# Reading an Interface: A Binder for the Cell Division Protein FtsE

An exposed methionine sits near the middle of this site, and several greasy side chains of the starting binder gather around it. The target is FtsE, the ATP-binding protein of the bacterial cell division machinery, here from a Marinimicrobia bacterium. The binder is a small helical protein.

Structures and binding effects alike were computed by a structure prediction model; none was measured at the bench.

Target sequence: MIECSKLTVNFGNGEGIRNITTQFYEGDFTLLLGPTGCGKSTLMRVMYMDILPSKGYISIRNWDSRKINKRQILKLRRGIGIIFQDFRLIDNLSVFENVALPLIMTGHSRKSIHERVSVILDEVGLLETWRQKAGSLSGGEKQRVAIARAIVKKPFLVLADEPTGNLDPEAANTVFELLKKINALGTSVIMATHNYPLIEDTDYRRIYMENGSLVDL

Starting binder sequence: DDDDGFERYLKDILKLLIEFIKYLKKNNDDDDDDDDIFEIFDFSEDELKKALEEFAEEYGVPPEEAKDLEQLIEFLIQNFGSLPDVIDLLKRRR

Co-folded model of the target and the binder:
Amino acid sequence: MIECSKLTVNFGNGEGIRNITTQFYEGDFTLLLGPTGCGKSTLMRVMYMDILPSKGYISIRNWDSRKINKRQILKLRRGIGIIFQDFRLIDNLSVFENVALPLIMTGHSRKSIHERVSVILDEVGLLETWRQKAGSLSGGEKQRVAIARAIVKKPFLVLADEPTGNLDPEAANTVFELLKKINALGTSVIMATHNYPLIEDTDYRRIYMENGSLVDL
Amino acid sequence: DDDDGFERYLKDILKLLIEFIKYLKKNNDDDDDDDDIFEIFDFSEDELKKALEEFAEEYGVPPEEAKDLEQLIEFLIQNFGSLPDVIDLLKRRR
């Protein structure tokens, strides 16, 4: 449940997003589409309050950008899984350790961590590589680790910013199928992409952006 | 036991994180309220990288460990926005 009303972010150089009025619904898989540089990443950064609006507002469940303070942003982000094009793993930690980080940081027991991480690694097809250092993985494997790390804390929302942008077509399809599975289990997913062949045969909701604004197609 | 190598290196990086947080608090001349630590981490990405480089040089942190610490801090900021829970967790393990 996300509501945007005349949402504007102005960086002062003509870049940003402007006058975004739209909604994202609980349990949906929504595709955020448009060319590189059209504002998709900026809109996603607002969705986890990395940037606050210059004008208008965004609300996410019970959190409103006009009222939210730094402690509430922390609470919001614990409910959001973020997947980046460049993976952002910790290279010299193992697959297991990277995926375990959200649970370690929130004080879960070692036994609980082991159980939950093992299940997630099996689901993303990485259980047998759990000791391997993240820096030595292929791009497709790195992105599956990043997805596992994002979902291990059981977020209500997954934001995937060009999650297949650095992947070959086979790995891209594997990552997309994994995101579809996550959504089918009830997690809301917003995927920003310009990989049109990958998403062509889906009936997911599509929101198009161009030059910082929503466009009608 | 499969966890032994994992826990040692990870524990070392988490200890470095605590030392870096102490370094930032020492150098910012903030008030004494631990609740204000959230505001200390309002650094830009460039400011935080520079502070980490200075910390690593002053404390003799190997470059590989400094890189892992940087990646950990980036993850924590993106997922938590600040580190008070991490600090409390690590303090309780003393």

The methionine is the target's Met105. In the starting design, the binder's Leu76, Phe80, Val86 and Leu89 packed against it. Nearby, the binder's Leu72 and Phe75 covered the target's Leu101. Charged target residues ringed this greasy centre: Lys70, Arg78 and Arg110 formed salt bridges with the binder's Asp42, Asp85 and Glu7. Each trial below was compared with the current lead, which at first was the starting design.

## Trial 1: p.Asp2Gln/p.Leu72Val/p.Phe75Ser

Predicted binding verdict, p.Asp2Gln/p.Leu72Val/p.Phe75Ser in the binder: much worsened. The current lead stayed as it was.

Asp2, in a loop, had no lasting contact with the target. On helix 4, Leu72 packed on the target's Ile90 and Leu101, and Phe75 on its Leu101, Pro102 and Arg149. The model found no dependable placement for the variant, so its new contacts cannot be read. Valine and serine are both smaller than the side chains they replaced, and may have covered this patch poorly. The three swaps came together, so none can be singled out.

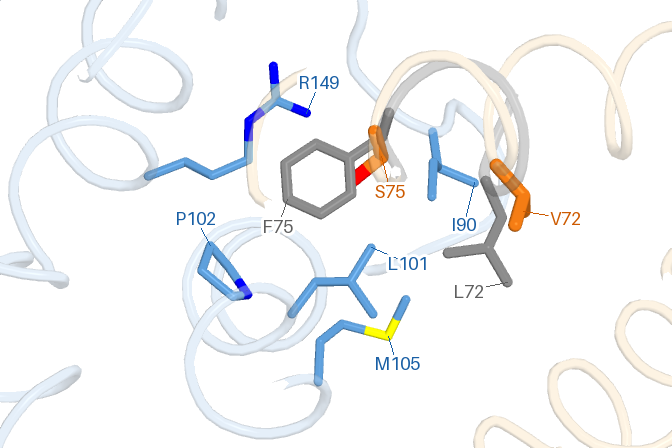
Close-up of p.Leu72Val and p.Phe75Ser, with the old side chains in gray, the new ones in orange and the target's Ile90, Leu101, Pro102, Met105 and Arg149 in blue. The close-ups each come from a single predicted structure, whose polar contacts are dashed; the discussion ignores those that don't recur across predictions.

## Trial 2: p.Gly81Ser

With p.Gly81Ser, the binder was expected to bind about as tightly as before, and the current lead was kept.

Gly81 lies in the loop before helix 5, where it made only slight contact with the target's Leu74 and Arg77. Ser81 packed on Met105 instead. Elsewhere, the binder's Ser82 lost its packing on Leu74, Asp85 its salt bridge with Arg78, and Leu89 its packing on Met105. The new contact may simply have been offset by these losses.

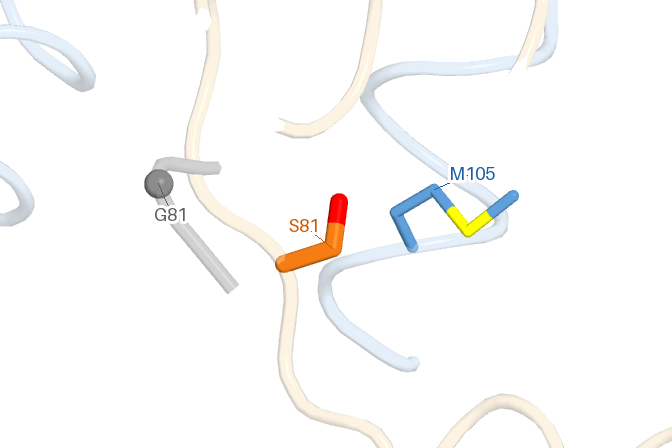
Close-up of p.Gly81Ser beside the target's Met105, with the old binder laid onto the new pose.

## Trial 3: p.Ile77Glu

The predicted outcome of p.Ile77Glu was a loss of binding to the target. The current lead did not change.

Ile77 sits on helix 4, and its backbone hydrogen-bonded to the target's Arg77. With glutamate there, the model gave no trustworthy position for the residue. The old contact came from the backbone rather than the side chain, so the contacts do not explain why this swap should matter.

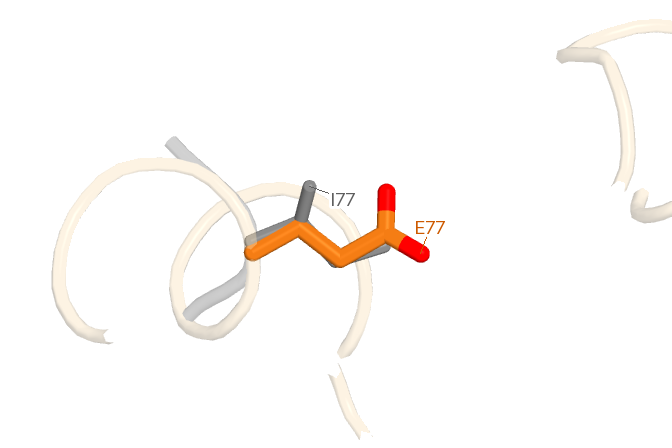
Close-up of p.Ile77Glu, where no target residue lies close enough to be drawn.

## Trial 4: p.Asp42Tyr

Variant p.Asp42Tyr was annotated, from the prediction, as affinity-lowering. The current lead remained the starting design.

Asp42, on helix 2, held a salt bridge with the target's Lys70. Tyrosine carries no negative charge to replace it, and the model could not place the new residue reliably. Whether the missing salt bridge caused the predicted loss cannot be settled from the contacts.

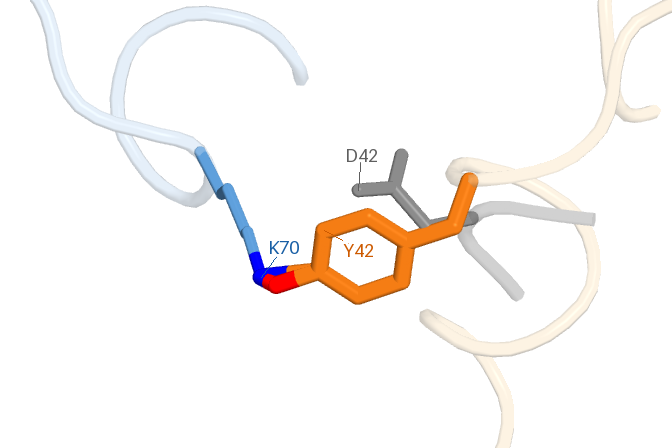
Close-up of p.Asp42Tyr near the target's Lys70.

## Trial 5: p.Phe6Tyr

p.Phe6Tyr: predicted to bring no real change in binding. The swap was not carried forward.

Phe6 lies in the loop ahead of helix 1, where it packed on the target's Phe96 and Glu97. Tyr6 kept Phe96 and also packed on Ile104 and Arg110, while its contact with Glu97 went. Both side chains are aromatic, which may be why the exchange was tolerated.

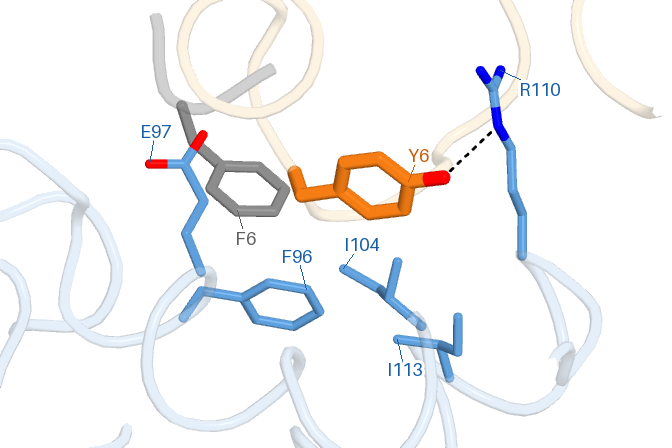
Close-up of p.Phe6Tyr among the target's Phe96, Glu97, Ile104, Arg110 and Ile113, with the old binder laid onto the new pose.

## Trial 6: p.Phe75Gln

When p.Phe75Gln was put into the binder, predicted affinity for the target rose by a large margin. This variant became the current lead, so Gln75 was carried forward.

Phe75 had packed on the target's Leu101, Pro102 and Arg149. Gln75 kept Arg149 and packed on Met105. Around it, the binder's Leu72 gained Met105 and Gln71 packed on Arg88. Against that, Gln71 lost side-chain hydrogen bonds to the backbone of Leu89 and Asp91, Asp68 lost its packing on Asn92, and Glu45 came close to the like-charged Asp50. Glutamine is polar yet still fairly long, so it may suit a spot shared by a charged arginine and a greasy methionine. The contacts alone do not account for so large a predicted gain.

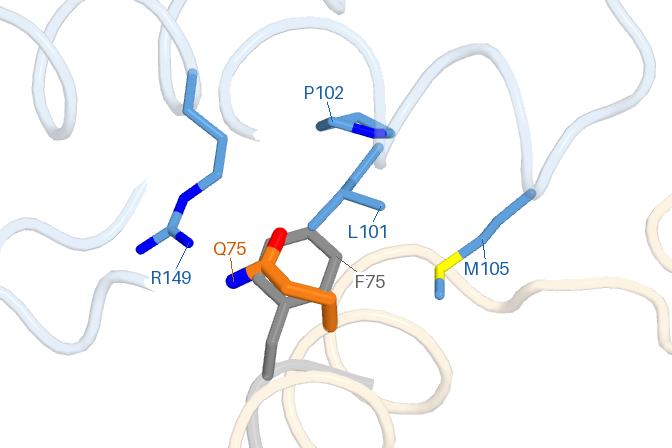
Close-up of p.Phe75Gln with the target's Leu101, Pro102, Met105 and Arg149.

## Trial 7: p.Phe41Met/p.Leu76Arg/p.Asp85Asn

Predicted binding verdict, p.Phe41Met/p.Leu76Arg/p.Asp85Asn in the binder: much worsened. The Gln75 design stayed the current lead.

In that lead, Phe41 on helix 2 packed on the target's Lys70 and Leu74, Leu76 on helix 4 packed on Met105, and Asp85 on helix 5 packed on Gly107. None of the replacements could be placed with confidence. Arginine would bring a charge towards greasy Met105, which may have contributed, but the trial cannot separate the three swaps.

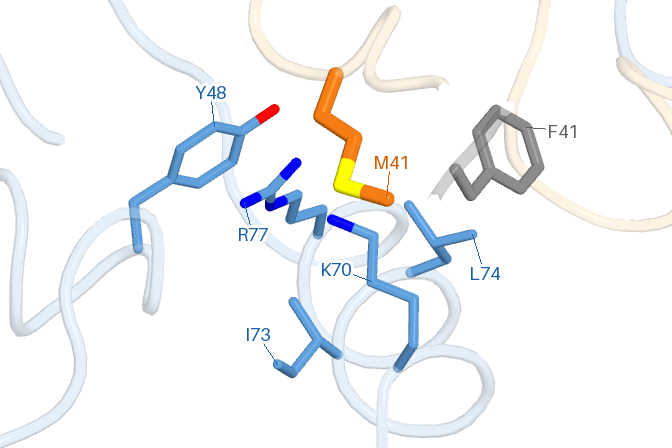
Close-up of p.Phe41Met near the target's Tyr48, Lys70, Ile73, Leu74 and Arg77, with the variant laid onto the earlier design's pose.

## Trial 8: p.Gln78Lys

With p.Gln78Lys, the binder was expected to bind about as tightly as the current lead, which was retained.

Gln78, near the end of helix 4, made only light contact with the target's Arg77, Arg78, Ile82 and Lys153. Lys78 packed on Tyr48 and formed a salt bridge with Asp50, but also sat near the like-charged Arg88. Other contacts were traded: the binder's Gln75 gained a hydrogen bond to Arg149, while Asn79 lost its hydrogen bond to Lys153 and its packing on Pro102. Attraction to Asp50 may have been cancelled by repulsion from Arg88 and by those losses.

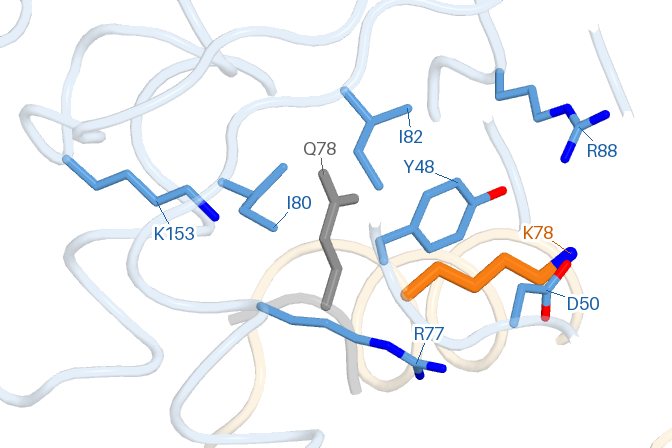
Close-up of p.Gln78Lys with the target's Tyr48, Asp50, Arg77, Ile80, Ile82, Arg88 and Lys153.

## Trial 9: p.Glu64Ser

The predicted outcome of p.Glu64Ser was no real change in binding to the target. The current lead kept its glutamate.

Glu64, on helix 4, hydrogen-bonded to the target's Asn92 and packed on it. The shorter Ser64 made only glancing contact there. Meanwhile the binder's Asp68 gained packing on the same asparagine, which may have made up for the loss.

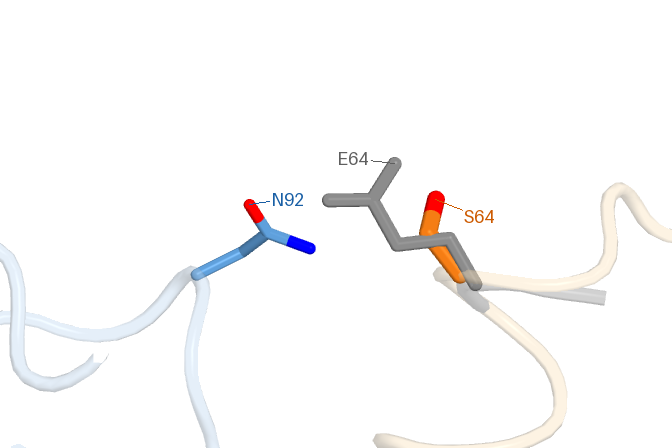
Close-up of p.Glu64Ser beside the target's Asn92.

## Trial 10: p.Leu72Ile/p.Glu74Ile/p.Gln78His

Variant p.Leu72Ile/p.Glu74Ile/p.Gln78His was annotated, again by prediction, as affinity-lowering. None of its swaps was carried forward.

Leu72 had packed on the target's Ile90, Leu101 and Met105; Ile72 kept only Ile90. Glu74 had formed a salt bridge with Arg88; Ile74 packed on Phe84 instead. His78 packed on Tyr48 and Ile82, and its backbone hydrogen-bonded to Lys153. Farther off, the binder's Asp4 lost a salt bridge with Arg110, and Phe6 lost Phe96 and Ile113. Isoleucine has no charge to pair with Arg88, a possible contributor, though the swaps were not tested apart.

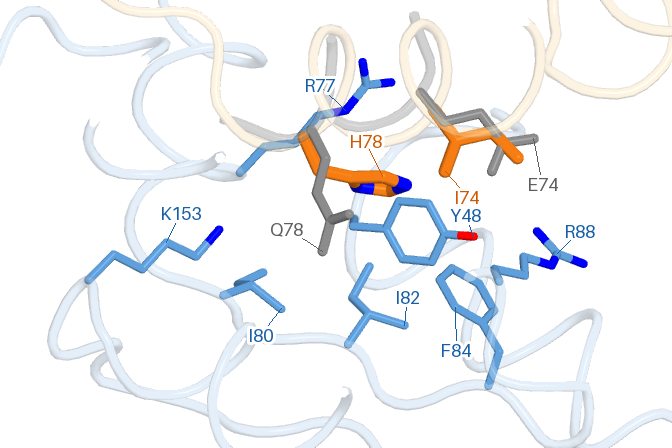
Close-up of p.Glu74Ile and p.Gln78His with the target's Tyr48, Arg77, Ile80, Ile82, Phe84, Arg88 and Lys153.

## Trial 11: p.Gln71Leu

p.Gln71Leu: predicted to be a better binder. It became the current lead, now carrying Leu71 along with Gln75.

Position 71 is on helix 4, and both the old glutamine and the new leucine packed on the target's Arg88 and Ile90. The binder's Glu45 also moved out of range of the like-charged Asp50. Since the partners of residue 71 did not change, the likeliest reason is that a greasy side chain suits Ile90 better than a polar one.

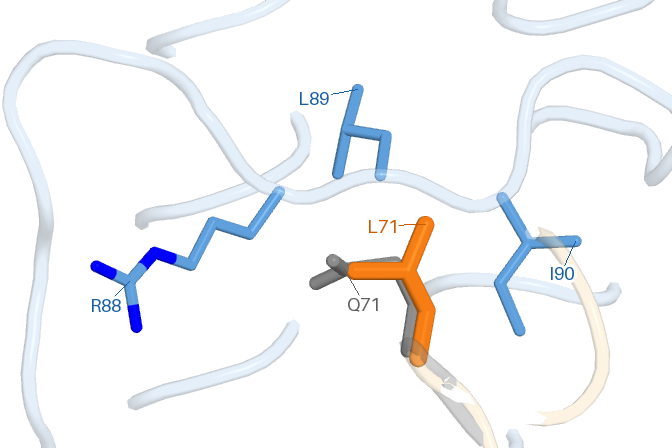
Close-up of p.Gln71Leu with the target's Arg88, Leu89 and Ile90.

## Trial 12: p.Asp42Lys/p.Leu76Phe/p.Leu89Phe

When p.Asp42Lys/p.Leu76Phe/p.Leu89Phe went into the binder, predicted affinity for the target rose. All three swaps were carried forward in the new current lead.

Asp42 lost its salt bridge with the target's Lys70, but the backbone of Lys42 hydrogen-bonded to that residue. Phe76 packed on Met105, as Leu76 had. On helix 5, Phe89 kept Leu89's packing on Ile104 and Arg110 and its backbone hydrogen bond to Arg110, and added packing on Ile113. The binder's Glu7 gained a salt bridge with Arg110 as Asp4 lost one, and Phe6 exchanged Ile104 for Trp130. Phenylalanine's larger greasy surface may have helped at position 89, but the gain belongs to the set.

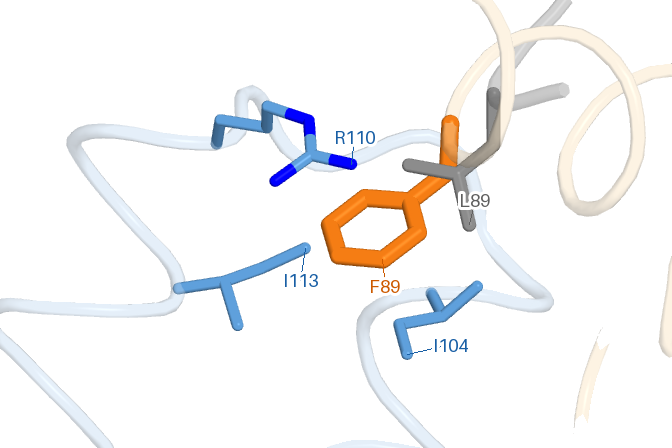
Close-up of p.Leu89Phe with the target's Ile104, Arg110 and Ile113.

## Trial 13: p.Lys42Trp/p.Asp68Val/p.Phe76Leu

Predicted binding verdict, p.Lys42Trp/p.Asp68Val/p.Phe76Leu in the binder: worsened. The current lead held its place.

Trp42 packed on the target's Lys70 in place of the backbone hydrogen bond. Val68 kept Asp68's packing on Ile90 but lost the hydrogen bond to Asn92. Leu76, a return to the starting residue, still packed on Met105. Elsewhere, Phe6 gave up Trp130 for Leu93 and Ile104, Leu10 lost Leu93, and Leu72 lost Ile90. Valine's side chain cannot hydrogen-bond, so Asn92 may have been left unsatisfied, but no single swap can be blamed.

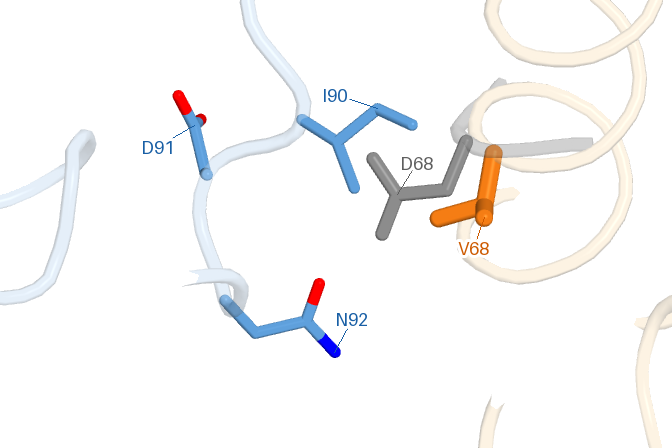
Close-up of p.Asp68Val with the target's Ile90, Asp91 and Asn92.

## Trial 14: p.Arg92Glu

With p.Arg92Glu, the binder was expected to bind about as tightly, and the current lead was unchanged.

Arg92, in the loop at the binder's tail end, had no lasting contact with the target. Glu92 packed on Arg110. The opposite charges should be compatible, yet the added contact brought no clear predicted benefit, perhaps because Arg110 was already well engaged by Glu7 and Phe89.

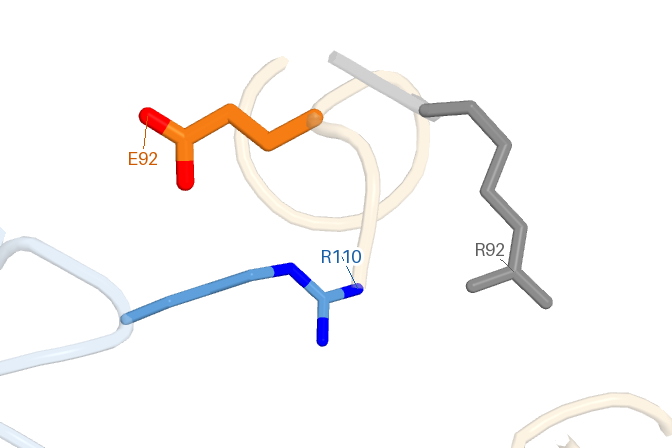
Close-up of p.Arg92Glu beside the target's Arg110.

## Trial 15: p.Phe38Leu

The predicted outcome of p.Phe38Leu was no real change in binding to the target. The current lead kept its phenylalanine.

Phe38, on helix 2, packed on the target's Arg71, whereas the smaller Leu38 had no lasting contact. That contact therefore seems to have contributed little.

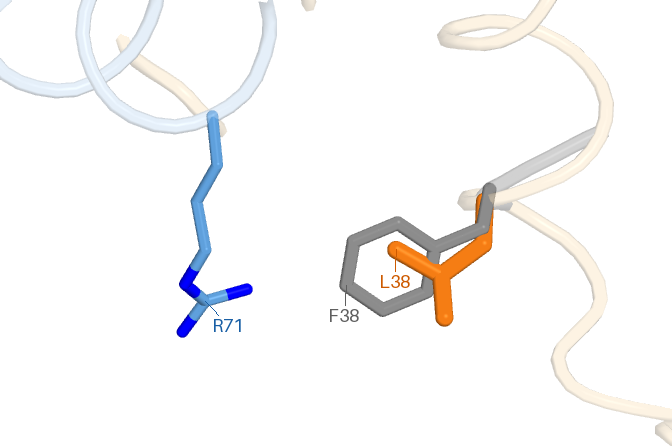
Close-up of p.Phe38Leu near the target's Arg71.

## The best design

The overall best was the variant from trial 12, which carried p.Asp42Lys/p.Gln71Leu/p.Phe75Gln/p.Leu76Phe/p.Leu89Phe relative to the start. It was predicted to bind far better than the starting design, with a confidently modelled interface.

Best binder sequence: DDDDGFERYLKDILKLLIEFIKYLKKNNDDDDDDDDIFEIFKFSEDELKKALEEFAEEYGVPPEEAKDLELLIEQFIQNFGSLPDVIDFLKRRR

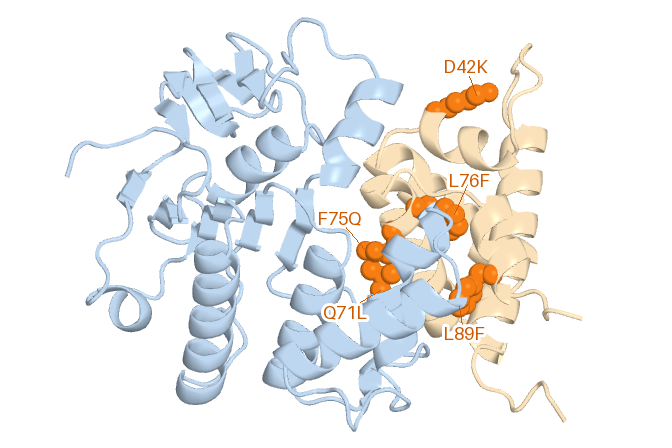
The whole final complex, with the target in pale blue, the binder in pale orange and the side chains that differ from the start as orange spheres.

## What this target wants from a binder

The predictions favor a helix 4 that matches the target residue by residue. At position 71, a greasy leucine against Ile90 and Arg88 was favored over glutamine. At position 75, glutamine beside Met105 and Arg149 was strongly favored over phenylalanine; serine appeared there only in a set that fared far worse. These two gains are the clearest lessons, because each came from a single swap.

Other advice is less certain. Leucine at position 72 is the safer choice, since valine and isoleucine each appeared only in losing sets. Position 76 calls for a greasy side chain against Met105, with phenylalanine and leucine not cleanly separated and arginine best avoided. Phenylalanine at position 89 is a reasonable choice against Ile104 and Ile113, although it was tested only in company. Keeping Glu74 opposite Arg88 and Asp68 opposite Asn92 also looks prudent. Glutamate at position 77 is disfavored, for reasons the contacts do not show.

Position 42 is a caution against simple charge matching. Tyrosine alone was disfavored and tryptophan sat in a losing set, yet lysine, facing the target's Lys70, belonged to a winning one.

Some positions looked forgiving: tyrosine at 6, leucine at 38, serine at 64 or 81, lysine at 78 and glutamate at 92 all left predicted binding about level. A new contact at the edge, then, is no promise of tighter predicted binding; the predictions favor attention to the centre, around Ile90, Met105 and Arg149.